# A minibinder for a DUF3568 family protein, mutation by mutation

The target is a DUF3568 family protein.

Target sequence: MKRTSRFPFMLLAAAALLLAASQQKANAGKHSLNPVADTPCLVKSETAYDFADSLRKKVYALIEDRIAGGIEEKGTVTWENSPDAPEYYHITLRRNKLSIRYKGTVCQDADKLIAQHIDSCRADLKKLLNK

Starting binder sequence: SEEELEDLYIQFLFLLIKAKRLLKFPQTPKMKLRVYKVAKMALKKAEETLQVIKDSGNESEEYKETESVAKMIKAFAEQVIKDYEEEQAALQ

This is the structural model for those sequences.
């Protein structure tokens, strides 16, 4: 049962977004360091999908809804976060091929969220393509 | 429903982390376009959140706080979108 109050996290997320928007670019909030361990928290994954041309629009829509910020150049759409992020993903959509790469150290709760979100996106994508 | 808000919360958190990281870099035309698309998605999710809250009729402090947060995200996203579109119009 989910009786925990998750809405305070929306408040914290919005506060961080507001701080970024209000001219303080690096006003990063504090977070608990208790999850940090001495061992590497490295996670790597790479998946690729082939699909019929007729599904390209649906694949694009799914990734844009979940990840956002896709940039199309010469028929290839790319979704990417910053290259120096502790968690890096690179997603490319060609005519009928999709590649999802993820590499990062998930030593902080925010980085774990991104890795889990990418995996959730993969699950939804697999469902769409295996229909 | 509460599950809808839960899903939107997770999606907001992802978009927030993405926007924060993208804004650390020089705002080239490509990067500005990427930020613009993130802002459009954040606006969409904020509007969905507000609609779910309206449909619930819930007046708890938790829902009021979520509503306030969603309105702030909406206003921020609208400003980012407006700034980008005005800049592009000037470039014609």
């Amino acid at each position: 049962m989910k009786r925990t109050s998750r809405f305070p996290f929306m408040l914290l997320a919005a506060a961080a977004l507001l701080l970024a928007a209000s001219q303080q670019k690096a006003n990063a909030g504090k977070h608990s360091l208790n999850p940090v361990a001495d061992t590497p928290c490295l996670v790597k994954s790479e998946t690729a999908y082939d699909f019929a041309d007729s599904l390209r629009k649906k694949v694009y829509a799914l990734i844009e809804d979940r990840i956002a910020g896709g940039i199309e150049e010469k028929g290839t759409v790319t979704w990417e976060n910053s290259p120096d992020a502790p968690e890096y993903y690179h997603i490319t959509l060609r005519r009928n091929k999709l590649s999802i790469r993820y590499k990062g150290t998930v030593c902080q709760d925010a980085d774990k969220l991104i890795a889990q979100h990418i995996d959730s996106c993969r699950a939804d994508l697999k469902k769409l393509l295996n229909k | 429903s509460e599950e809808e808000l839960e899903d939107l919360y997770i999606q907001f958190l992802f978009l927030l982390i993405k926007a924060k990281r993208l804004l650390k870099f020089p705002q080239t035309p490509k990067m500005k376009l990427r930020v613009y698309k993130v802002a459009k998605m954040a606006l969409k999710k904020a509007e969905e959140t507000l609609q779910v809250i309206k449909d619930s009729g819930n007046e708890s402090e938790e829902y009021k706080e979520t509503e306030s947060v969603a309105k702030m995200i909406k206003a921020f996203a609208e400003q980012v979108i407006k700034d980008y579109e005005e800049e592009q119009a000037a470039l014609q």

All structures and binding effects here are computed, not measured, and may be mistaken.

## Step 1: F14N

Phe14, on the binder's first helix, sits among target residues Ile67, Tyr89, Ile114 and His117, and F14N replaces its ring with a small amide. The mutation is expected to reduce affinity sharply. No reliable bound arrangement emerges, so there are no new contacts to inspect. Asparagine is probably too small and too polar for this largely hydrophobic patch. The starting sequence remains the working design.

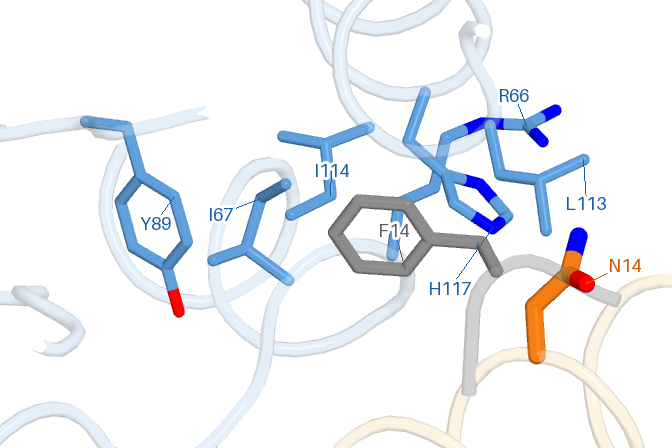
F14N, with the old side chain in gray, the new one in orange, and target residues including Ile67, Tyr89, Ile114 and His117 in blue. Each close-up shows one of several predicted models, with close polar atoms joined by dashes; only those that persist from model to model count as bonds in the text.

## Step 2: I10S

One turn earlier on that helix, I10S puts serine in place of an isoleucine that only grazes target His117. By the model, this variant is more likely to bind. Ser10 hydrogen bonds to His117 through both backbone and side chain, and the binder resettles so that its Phe14 trades target Tyr89 for Leu113. A small polar residue seems a better partner for the histidine than a poorly engaged hydrocarbon. I10S joins the working design.

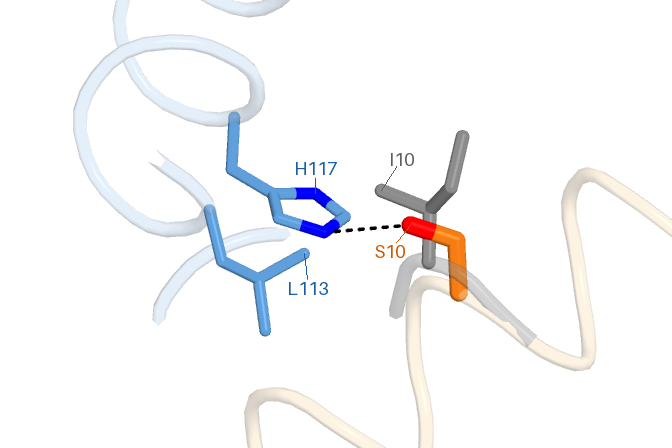
I10S beside target Leu113 and His117.

## Step 3: M41I

M41I changes a methionine on the binder's second helix that lies against target Glu64, Asp65 and Ala68. It is expected to reduce affinity and is set aside. Isoleucine touches the same residues, but the binder moves: its Phe14 leaves target Leu113, and its Arg34 loses a hydrogen bond to the backbone of target Thr78. The stiff, branched side chain may fit this surface only at the expense of contacts elsewhere.

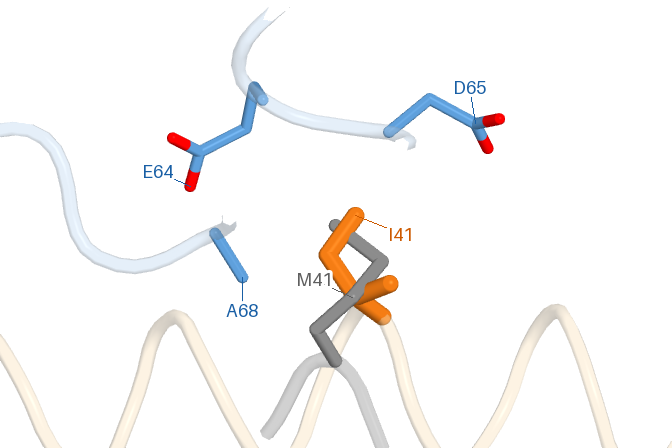
M41I against target Glu64, Asp65 and Ala68.

## Step 4: F14Y and R34K

F14Y adds a hydroxyl to the ring that contacts target Ile67, Leu113, Ile114 and His117. R34K changes a second-helix arginine that rests on target Gly69 and Ile71 and hydrogen bonds to the backbones of Gly69 and Thr78. The model finds the double mutant much less likely to bind, and neither change is kept.

Tyr14 retains the packing and adds hydrogen bonds to target Tyr89 and the Ile67 backbone, whereas Lys34 holds only the Ile71 contact. Binder Val38 also leaves target Ala68, and binder Glu48 comes close to the like charge of target Asp65. Lost backbone bonds and added repulsion could outweigh the gains, though the two mutations cannot be separated.

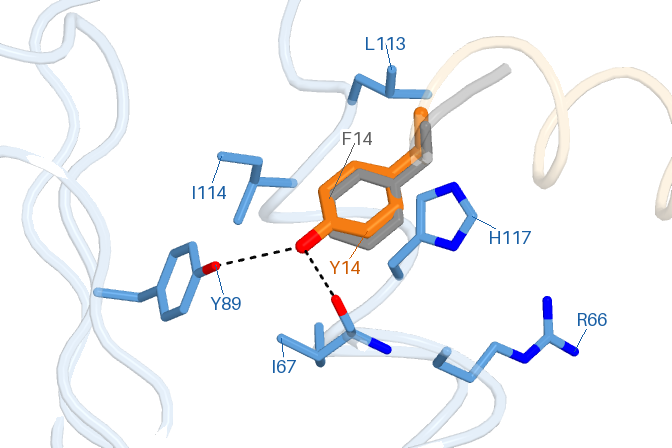
F14Y among target Ile67, Tyr89, Leu113, Ile114 and His117.

## Step 5: Y9F

Y9F removes the hydroxyl from a first-helix tyrosine that leans on target Met10. Affinity is expected to stay about the same. Phe9 finds no lasting partner on the target, which suggests that the methionine contact contributes little. The working design keeps Tyr9.

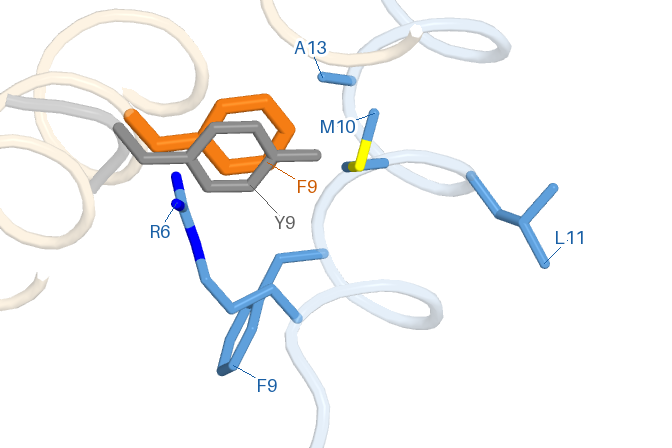
Y9F near target Phe9, Met10 and Leu11.

## Step 6: F76M

Phe76, on the binder's third helix, has no persistent contact with the target, and F76M makes it a flexible methionine. This is expected to reduce affinity substantially, so it is dropped. Met76 reaches target Ala14 and binder Leu16 meets target Leu12, but the binder's Phe14, Arg34 and Val38 lose target Leu113, Thr78 and Ala68, respectively. The phenylalanine may help hold the helices in the arrangement that those contacts need.

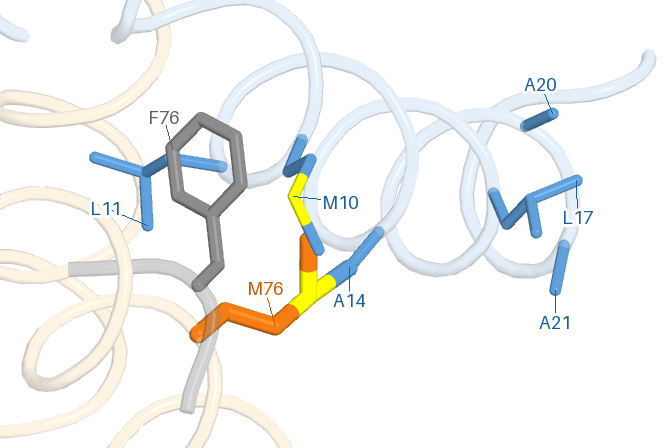
F76M with target Leu11, Ala14 and Leu17 among the residues drawn.

## Step 7: F76R

F76R places a positive charge at the same site, where the ring has no regular target partner. The variant is far less likely to bind, by the model. Arg76 lies against target Leu19 and hydrogen bonds to Ser22, while binder Glu62 and Val69 pick up target Thr4 and Leu11. Yet binder Val38 again parts from target Ala68. Both replacements add contacts while displacing the binder, consistent with a structural role for Phe76, which stays.

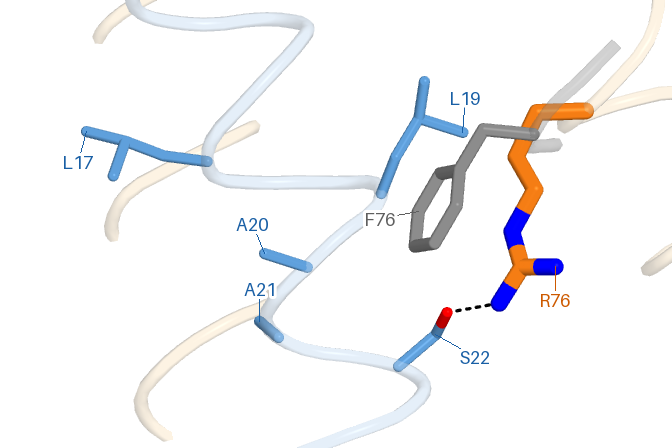
F76R alongside target Leu19 and Ser22.

## Step 8: F25R and E87D

F25R alters a binder loop residue that covers target Ser82 and Pro83, and E87D shortens a third-helix glutamate with no stable target contact. Together they are expected to reduce affinity, and both are left behind. Arg25 keeps Ser82 but not Pro83, and Asp87 remains unengaged. Aromatic rings pack well against proline, so that loss is a plausible cause, although E87D could contribute.

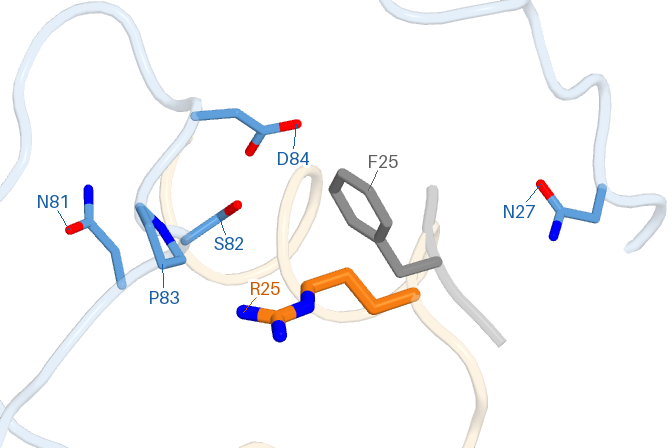
F25R by target Asn81, Ser82, Pro83 and Asp84.

## Step 9: Q11R

On the first helix, Q11R turns a glutamine that touches target His117 into arginine. By the model, binding is about as likely as before. Arg11 keeps that contact and forms a salt bridge with target Asp65, but also approaches target Arg66, so attraction and repulsion may cancel. New contacts from binder Glu6 and Tyr9 to target Phe7 and Leu11 bring no evident net benefit. Gln11 is retained.

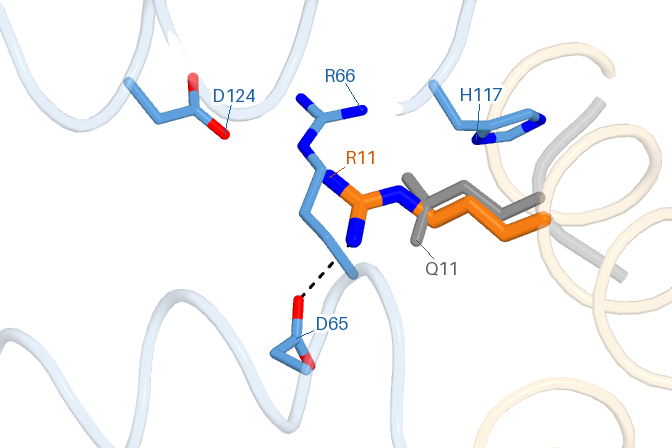
Q11R with target Asp65, Arg66 and His117.

## Step 10: L23K and M41I

L23K changes a first-helix leucine without a consistent target partner, while M41I again replaces the methionine lying on target Glu64, Asp65 and Ala68. The pair is expected to reduce affinity and is not adopted. Lys23 does not engage the target, Ile41 keeps the methionine's neighbors, and binder Phe14 once more slips off target Leu113. Given step 3, M41I could account for this by itself.

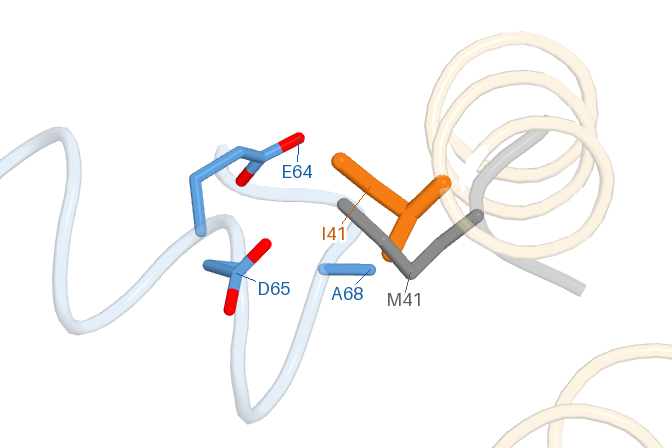
M41I, from the pair with L23K, next to target Glu64, Asp65 and Ala68.

## Step 11: F25L and K45F

F25L swaps the loop ring over target Ser82 and Pro83 for leucine, and K45F replaces a second-helix lysine that forms a salt bridge with target Asp65. The resulting design is much less likely to bind, according to the model. Leu25 holds only Ser82, Phe45 merely brushes Asp65, and binder Phe14 loses target Leu113. Giving up both proline packing and a charge pair probably explains the size of the drop. The working design is unchanged.

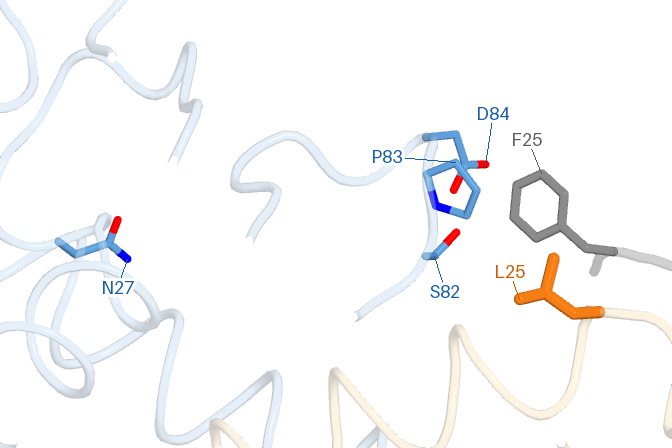
F25L beside target Ser82, Pro83 and Asp84.

## Step 12: L5Q and K20N

L5Q and K20N both fall on the binder's first helix, where Leu5 makes no sustained target contact and Lys20 rests against target Leu19. They are expected to reduce affinity, so neither goes forward. Neither new amide settles on the target, and binder Phe14 separates from target Leu113. Asparagine may be too short to supply the packing of lysine's long hydrocarbon stem, and it is a poorer helix former, but the share due to L5Q is unknown.

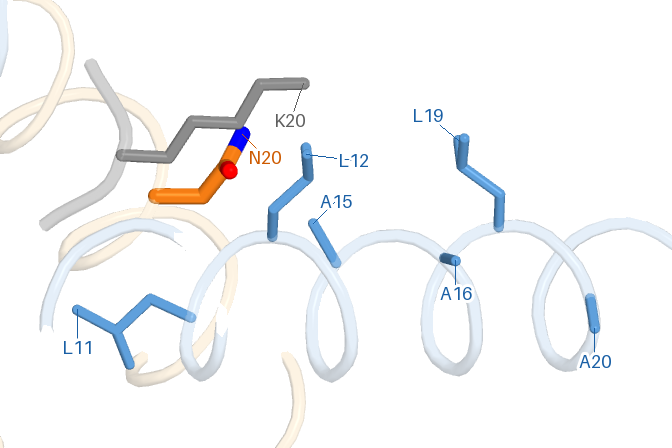
K20N near target Ala15, Ala16 and Leu19.

## Step 13: F14R and F76R

F14R and F76R put arginine in place of two binder rings, the first nestled against target Ile67, Leu113, Ile114 and His117, the second without a fixed target partner. Binding becomes far less likely, by the model, and the pair is rejected. The binder cannot be placed with any certainty. F76R is already very costly alone, and pushing a charge into the hydrophobic patch presumably adds to the trouble.

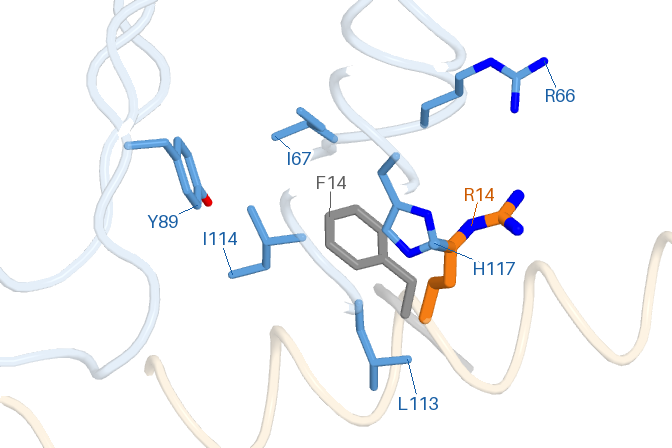
F14R amid target Ile67, Leu113, Ile114 and His117.

## Step 14: F12A

F12A trims away a first-helix ring that has no enduring contact with the target. The mutation is expected to enhance affinity, and it enters the working design. Ala12 does not engage the target either, but the binder repositions so that its Tyr9 meets target Leu11, its Leu13 meets Ala14, and its Phe14 regains Tyr89. The effect looks indirect: removing bulk may let the helix seat more closely.

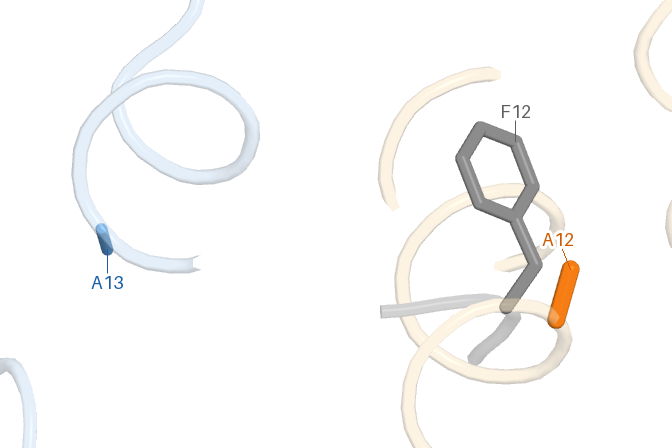
F12A with target Ala13.

## Step 15: E3Y and R34Y

E3Y replaces a glutamate early in the first helix that lacks a steady partner. R34Y replaces the arginine that contacts target Gly69 and Ile71 and bonds to the Gly69 and Thr78 backbones. The model rates this variant far less likely to bind, and it is discarded. With no trustworthy complex, contacts cannot explain the result. One possibility is that a long, rigid tyrosine fits poorly against the target's glycine-rich loop, but neither mutation is tested alone.

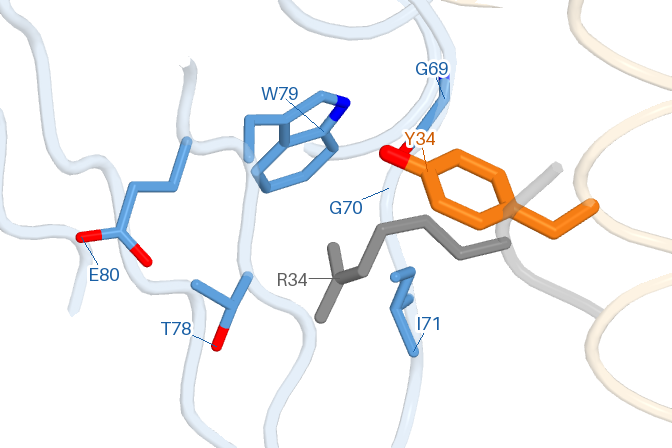
R34Y by target Gly69, Ile71 and Thr78.

## Step 16: F14N

F14N is now made in a binder carrying I10S and F12A, where Phe14 contacts target Ile67, Tyr89, Leu113, Ile114 and His117. It is expected to reduce affinity, though less severely than in step 1.

Asn14 touches Leu113 and His117 and hydrogen bonds to the latter, but the rest of the ring's packing is gone. Binder Leu22 gains target Asn81, while binder Leu13 leaves target Ala14, and the backbone hydrogen bonds linking binder Ser10 to His117 and binder Lys18 to target Ala68 disappear. The two earlier mutations may cushion the loss, but an amide still seems unable to fill this patch. Phe14 stays.

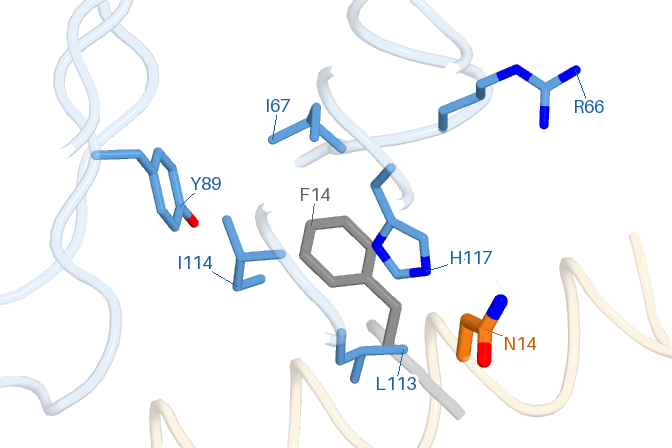
F14N surrounded by target Ile67, Tyr89, Leu113, Ile114 and His117.

## Step 17: L16F and R34H

L16F enlarges a first-helix leucine with no regular target contact, and R34H substitutes histidine for the arginine that engages target Gly69, Ile71 and Thr78. The combination is expected to enhance affinity, and both mutations are kept.

His34 hydrogen bonds to the backbones of target Gly69 and Glu80 and to Tyr89, and it packs against Gly69 and Tyr89. Phe16 finds no stable target partner. The binder's Ile17, Leu22 and Phe25 gain target Leu113, Asn81 and Ala85, respectively. In exchange, its Asp7 loses a salt bridge to target Arg66, its Tyr9 leaves Leu11, and its Ser10 loses the backbone bond to His117. A compact ring with two polar nitrogens may suit this site better than arginine, lysine or tyrosine, although an indirect contribution from Phe16 cannot be excluded.

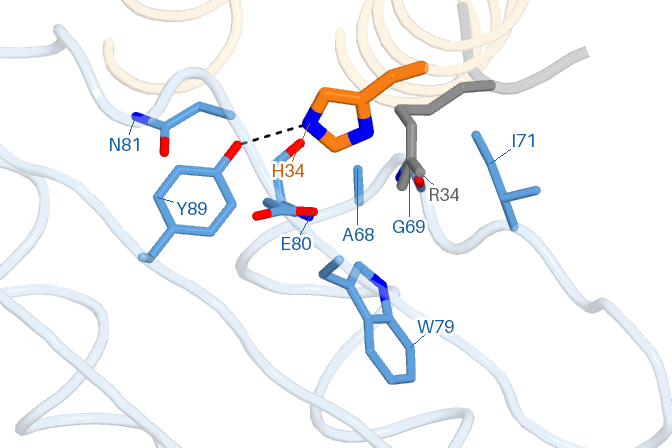
R34H among target Gly69, Ile71, Glu80 and Tyr89.

## What this target wants from a binder

The best design in the series carries I10S, F12A, L16F and R34H, and by the model it is far more likely to bind than the start.

Final sequence: SEEELEDLYSQALFLFIKAKRLLKFPQTPKMKLHVYKVAKMALKKAEETLQVIKDSGNESEEYKETESVAKMIKAFAEQVIKDYEEEQAALQ

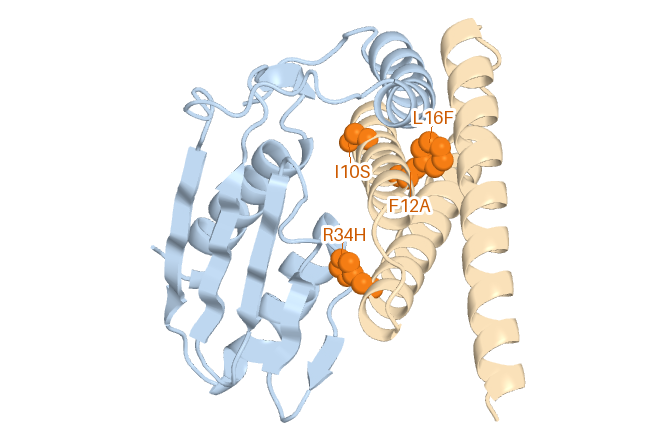
The whole final complex, with the target in pale blue, the binder in pale orange and side chains that differ from the start as orange spheres.

The predictions favor a hydrophobic anchor on the binder's first helix: Phe14 against target Leu113, Ile114 and His117, supported by binder Ile17. Next to it, binder Lys18 hydrogen bonds to target Tyr89 and the Ile67 backbone. Small residues are preferred nearby, serine at position 10 and alanine at 12. In the binder's loop, an aromatic residue at 25 appears to suit the target stretch from Ser82 to Ala85.

On the second helix, the favored design has a compact hydrogen-bonding ring at 34, facing target Gly69, Glu80 and Tyr89, with Val38 and a flexible Met41 over target Ala68. Binder Lys30 and Lys45 supply positive charges for target Glu73 and Asp65.

The predictions argue against a small polar residue at binder position 14, isoleucine at 41, and methionine or arginine in place of Phe76, even though that ring makes no lasting target contact. On the weaker evidence of paired mutations, they also discourage a charge at 14, lysine or tyrosine at 34, and giving up the ring at 25 or the salt bridge at 45.